The target, an MmcQ/YjbR family DNA-binding protein: MPLNSDDARRIALALPGAFEKLAWGLPTFRVEGGKVFASLDDSDTVLGVKCPQEDRAELIAAEPEKFFLREGHDDRYPWLRVRLGALDDEQELAAILADSWRQAAPKRLVAEHPETGSM

The starting binder, a nanobody: QVQLAESGGGLVQPGGSLRLSCSASGGTSYFLSMGWYRQAPGKQRELVASIITTSSGRTNYADSVKGRFTISRDNVEKRVYLEMNNLKPEDTAVYYCNAKRLGVSYWGQGTQVTVSS

The site was largely helical and acidic. The target's E58, E63, D88 and D99 offered polar partners, while its C51, L59 and I96 supplied nonpolar surface. All three nanobody CDR loops made contact. Residues are numbered sequentially along each chain, not by an antibody scheme.

Every structure and effect on binding here was computed, not measured. Each variant was built on the best design so far, called the reference.

## S33L and G103S

The binder's S33, in CDR1, had no steady contact, and G103, in CDR3, made a backbone hydrogen bond to the target's D55. After both mutations, predicted affinity rose above that of the starting design, making this the reference. L33 rested against the target's A62, while S103 met P52 and Q103 and hydrogen-bonded to D99 through backbone and side chain. Either mutation could have supplied the gain.

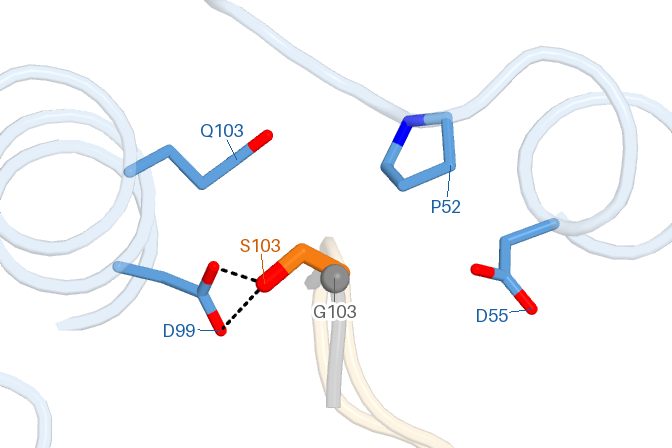
G103S, with the old residue gray, the new one orange, and target P52, D55, D99 and Q103 blue. Throughout, dashed lines are the polar contacts of just the one model drawn; the text goes by what most predictions agree on, which may be fewer bonds.

## K100Q and S103D

In CDR3, K100 formed a salt bridge with the target's E58, and S103 bonded to D99. Adding these mutations was predicted to make binding far weaker, and both were dropped. No reliable pose emerged. Removing a positive charge and adding a negative one probably suited this acidic surface poorly.

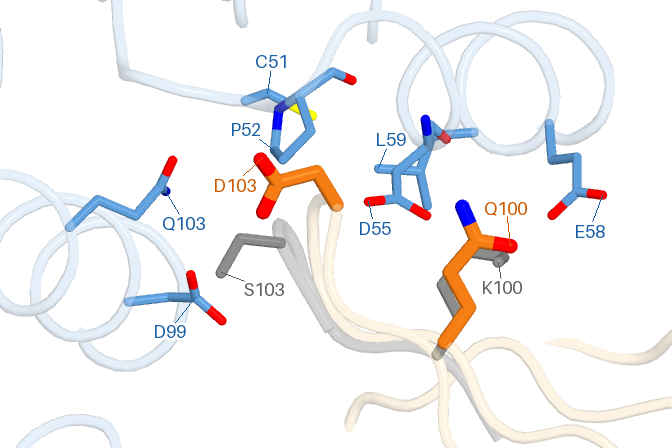
S103D and K100Q laid onto the earlier pose, near target D55, E58 and D99.

## T54K

T54, in CDR2, hydrogen-bonded to the target's D88 and also touched E92. The variant was the weaker binder in the model and was set aside. K54 lay against D88 without forming a salt bridge. Despite its complementary charge, lysine may have been too long for this spot.

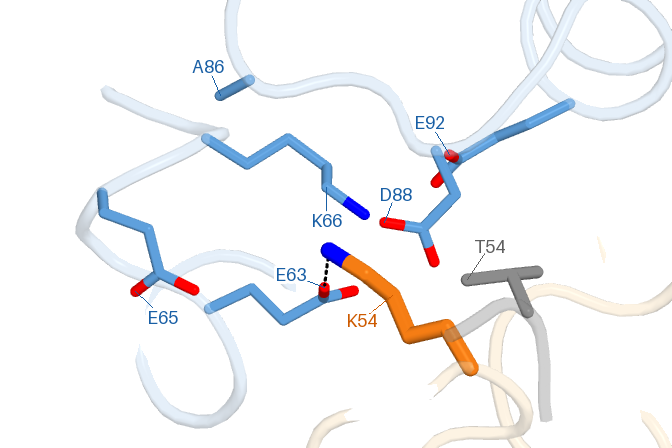
T54K among target E63, K66, D88 and E92.

## L102E and Y106F

In CDR3, L102 nestled among the target's V49, C51, I96, D99 and S100, and Y106 touched M119. The variant's predicted grip was far looser, so the reference stayed. The complex could not be modelled with confidence. Burying a carboxylate in a largely nonpolar pocket was the likelier problem, though Y106F was not tested alone.

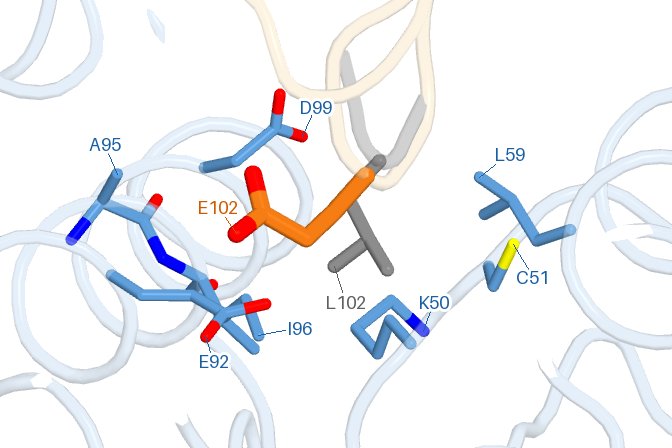
L102E laid onto the earlier pose, near target C51, I96 and D99.

## S55H

S55, in CDR2, hydrogen-bonded to the target's D88 through both backbone and side chain. After S55H, predicted affinity was about level with the reference, which kept its serine. H55 retained the backbone bond and still lay against D88, suggesting that the hydroxyl was dispensable.

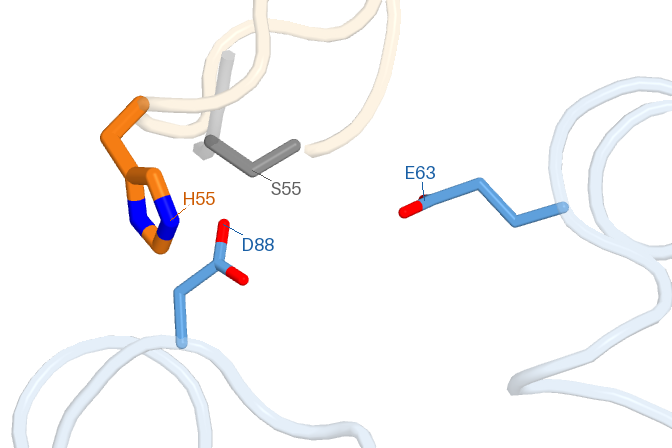
S55H beside target E63 and D88.

## T54H

This mutation put a ring in place of the threonine that touched the target's D88 and E92. It was expected to weaken binding and was not kept. H54 touched only E92, and neighboring S55 lost its backbone bond to D88. As with lysine, extra bulk may have disturbed the loop's seating.

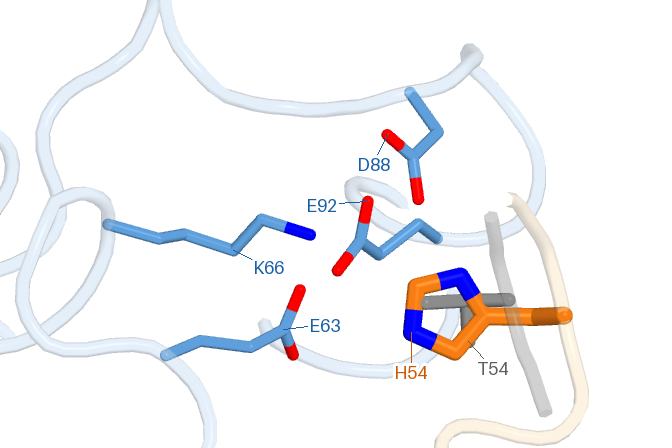
T54H near target E63, K66, D88 and E92.

## V104L

V104, in CDR3, only grazed the target's D55. The leucine variant was the stronger predicted binder and became the reference. L104 made a backbone hydrogen bond to D99 and reached R102 and S118. Elsewhere, the binder's T54 switched its hydrogen bond from D88 to E63, and L33 left A62. Firmer anchoring of CDR3 may explain the gain.

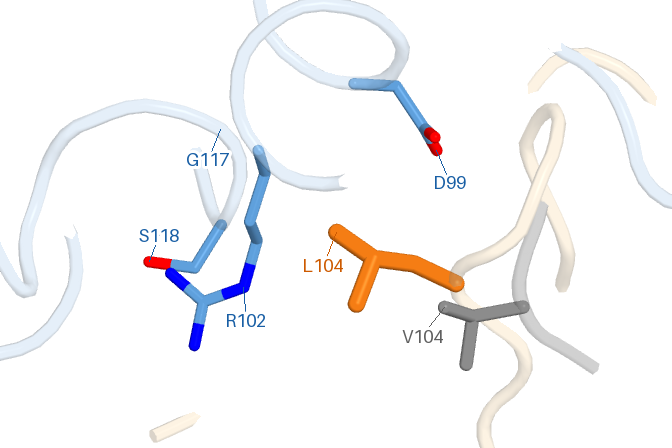
V104L with target D99, R102 and S118.

## T54S

T54 now bonded to the target's E63 and leaned against D88. With serine, the modelled grip was tighter, and the mutation was carried forward. S54 kept the E63 bond and lost the D88 contact. No new contact explained the gain, but a cramped position would fit the results for lysine, histidine and serine alike.

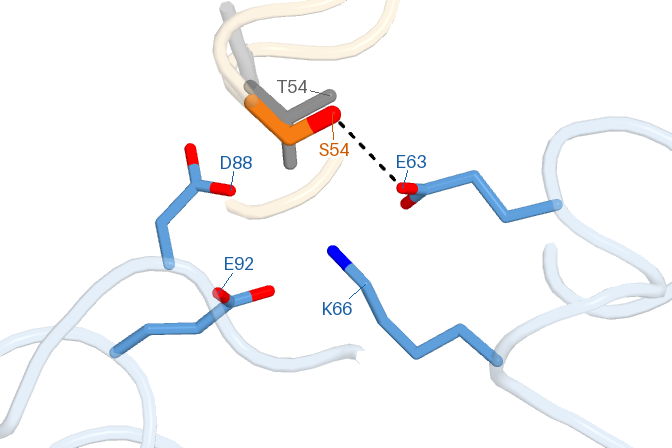
T54S near target E63 and D88.

## Y30N and L32P

In CDR1, Y30 lay across the target's Q91, E92 and A95, and L32 touched L59, E92 and I96. After these mutations, predicted affinity fell far below the reference, and neither was kept. The model found no convincing pose. Both removed nonpolar surface, and proline may also have distorted the loop.

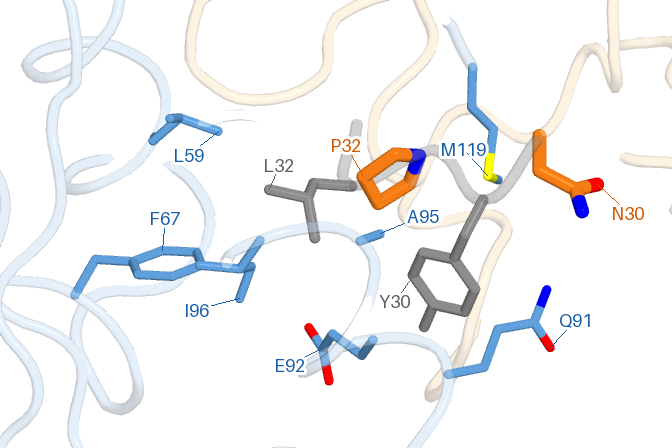
Y30N and L32P facing target L59, Q91, E92, A95 and I96.

## Y30R and L33I

Y30 covered the target's Q91, E92 and A95, while L33 now touched E58. Adding the pair made little difference to predicted binding, so the reference stood. R30 formed salt bridges with D89 and E92 and still touched A95. I33 met E58 and L59, but the binder's framework Y37 lost its hydrogen bond to E58. Gains and losses may have cancelled.

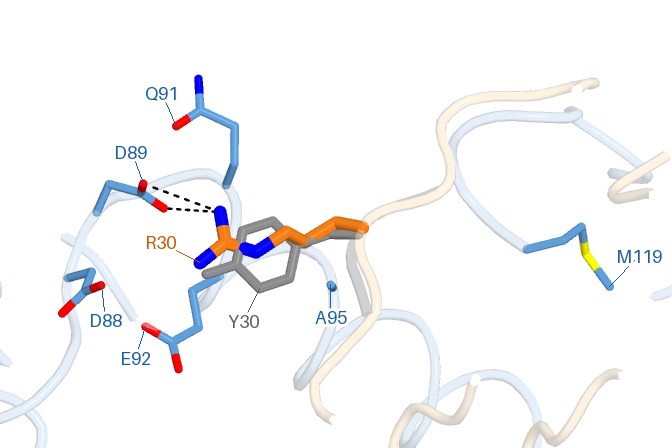
Y30R near target D89, E92 and A95.

## I52F and S103K

I52, in CDR2, sat against the target's A62 and E63, while S103 touched P52 and Q103 and bonded to D99. This variant was predicted to be a far weaker binder and was discarded. It gave no trustworthy pose. Both replacements were larger, so crowding at either position was plausible.

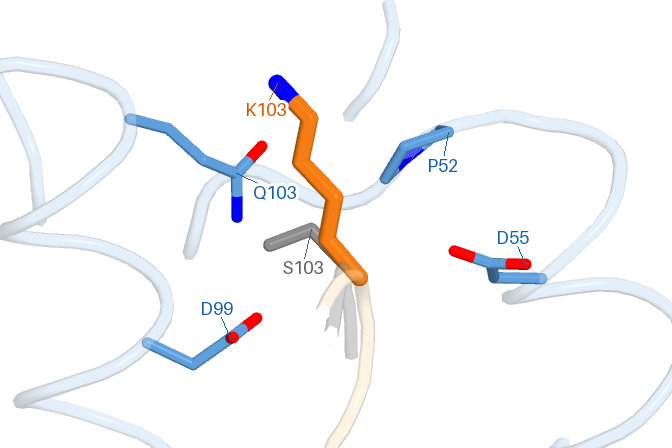
S103K near target P52, D55, D99 and Q103.

## S29I and I52A

S29, in CDR1, hydrogen-bonded to the backbone of the target's S118, and I52 touched A62 and E63. The variant's computed grip was tighter, and it became the reference. I29 rested against S118, and A52 touched only E63. The binder's S56 gained a hydrogen bond to E63, and its R101 settled against A95 and D99. A smaller residue 52 may have let CDR2 fit better, but S29I could equally deserve the credit.

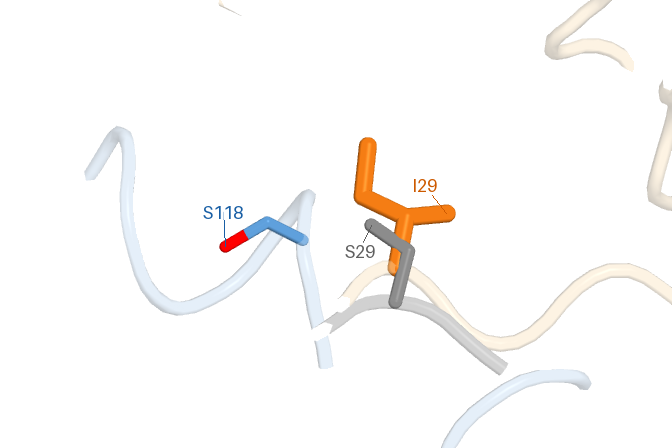
S29I beside target S118.

## L102N and L104H

L102 filled the pocket at the target's V49, C51 and I96, and both leucines made backbone bonds to D99. After the two mutations, the binder showed a loss in predicted affinity, and the leucines stayed. N102 found hydrogen bonds to the backbone of K50 and I96 but left V49, while H104 merely brushed D55. The new bonds apparently could not make up for lost nonpolar contact and both D99 anchors.

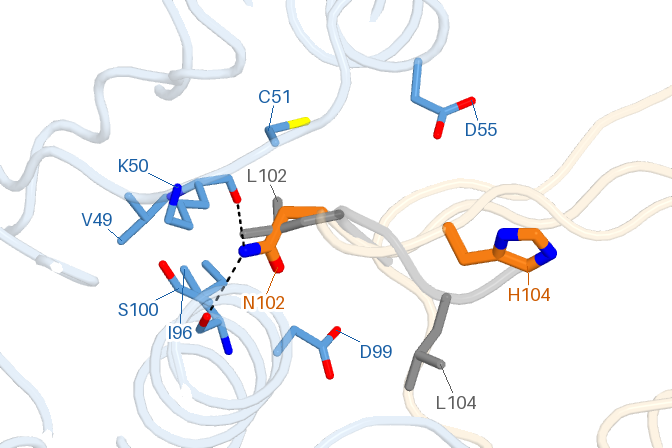
L102N and L104H near target V49, K50, C51, D55, I96 and D99.

## R58Q

The binder's R58, in CDR2, formed a salt bridge with the target's E65. Swapping in glutamine left expected binding about the same, and arginine was retained. Q58 hydrogen-bonded to E65 instead, so a neutral polar partner seemed sufficient there.

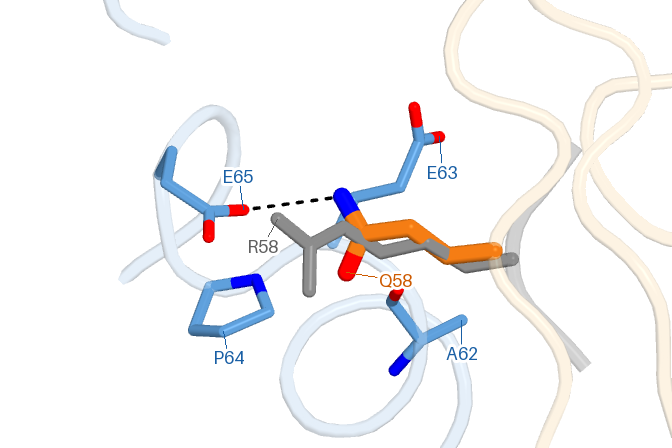
R58Q near target E63, P64 and E65.

## K100W

K100 formed salt bridges with the target's D55 and E58. The tryptophan variant was by far the weaker binder in the prediction and was not adopted. W100 lay against both acids but could not balance their charge. This single mutation pointed to the lysine's importance, consistent with the earlier variant containing K100Q.

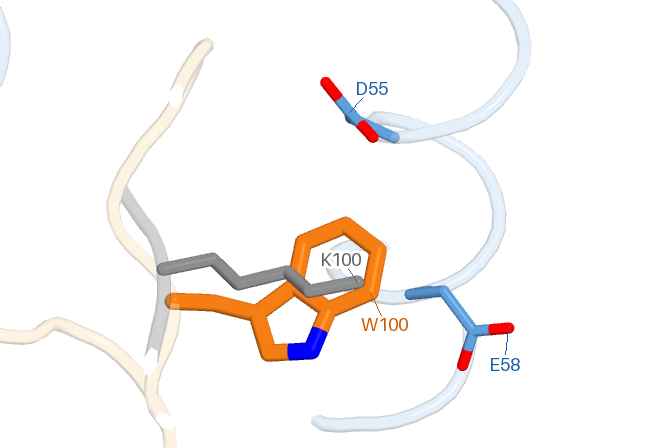
K100W against target D55 and E58.

## S54A and L102H

S54 hydrogen-bonded to the target's E63, and L102 occupied the pocket at V49, C51 and I96. The variant's predicted grip was far looser, leaving the reference unchanged. No dependable pose was found. Losing the hydroxyl, pushing a polar ring into the pocket, or both could have been responsible.

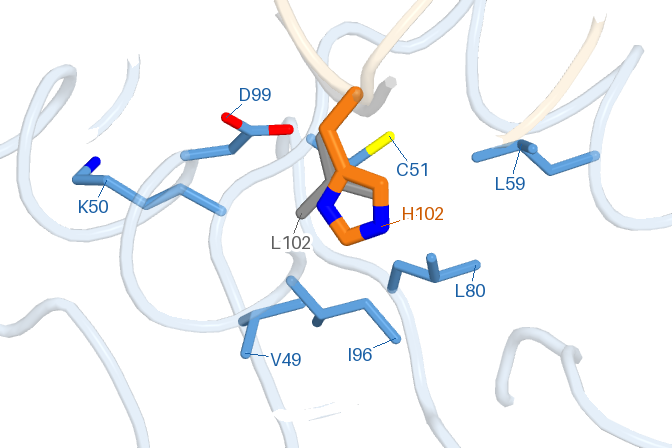
L102H among target V49, C51, L59, I96 and D99.

## What the target wants

The best design carried S29I, S33L, I52A, T54S, G103S and V104L. It was predicted to bind far better than the starting nanobody, with a confidently modelled interface.

Its sequence: QVQLAESGGGLVQPGGSLRLSCSASGGTIYFLLMGWYRQAPGKQRELVASIATSSSGRTNYADSVKGRFTISRDNVEKRVYLEMNNLKPEDTAVYYCNAKRLSLSYWGQGTQVTVSS

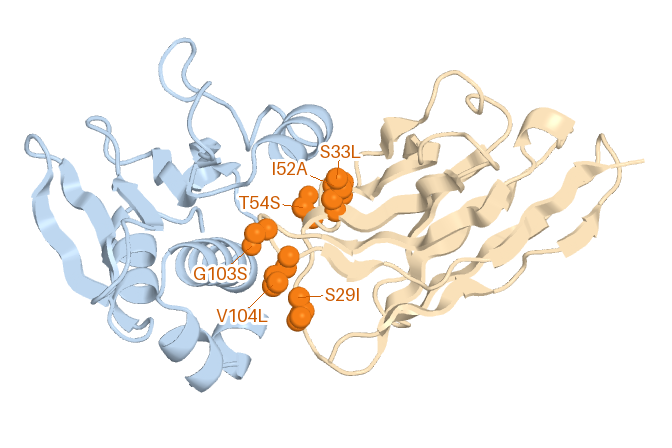
The final complex, with the target pale blue, the binder pale orange and the side chains that differ from the start as orange spheres.

The predictions favor an interface anchored by CDR3. Binder position 100 wants a positive charge for the target's D55 and E58. Leucine suits position 102, in the V49, C51 and I96 pocket, although its polar replacements were only tested alongside other mutations. The target's D99 gathers a salt bridge from R101 and hydrogen bonds from the backbone of positions 102 to 104, with serine favored at 103 and leucine at 104.

In CDR2, the models favor a small hydroxyl side chain at 54 facing the target's E63, and possibly a small residue at 52. Positions 55 and 58 appear more forgiving. In CDR1, they favor keeping L32 against the target's L59 and I96, with a large side chain at 30 across E92 and A95.

The changes to avoid, by these predictions, are bulk at 54, loss of the charge at 100, and probably polar residues at 102, charged ones at 103 and proline at 32. Even on this acidic surface, added positive charge is no substitute for a side chain that fits.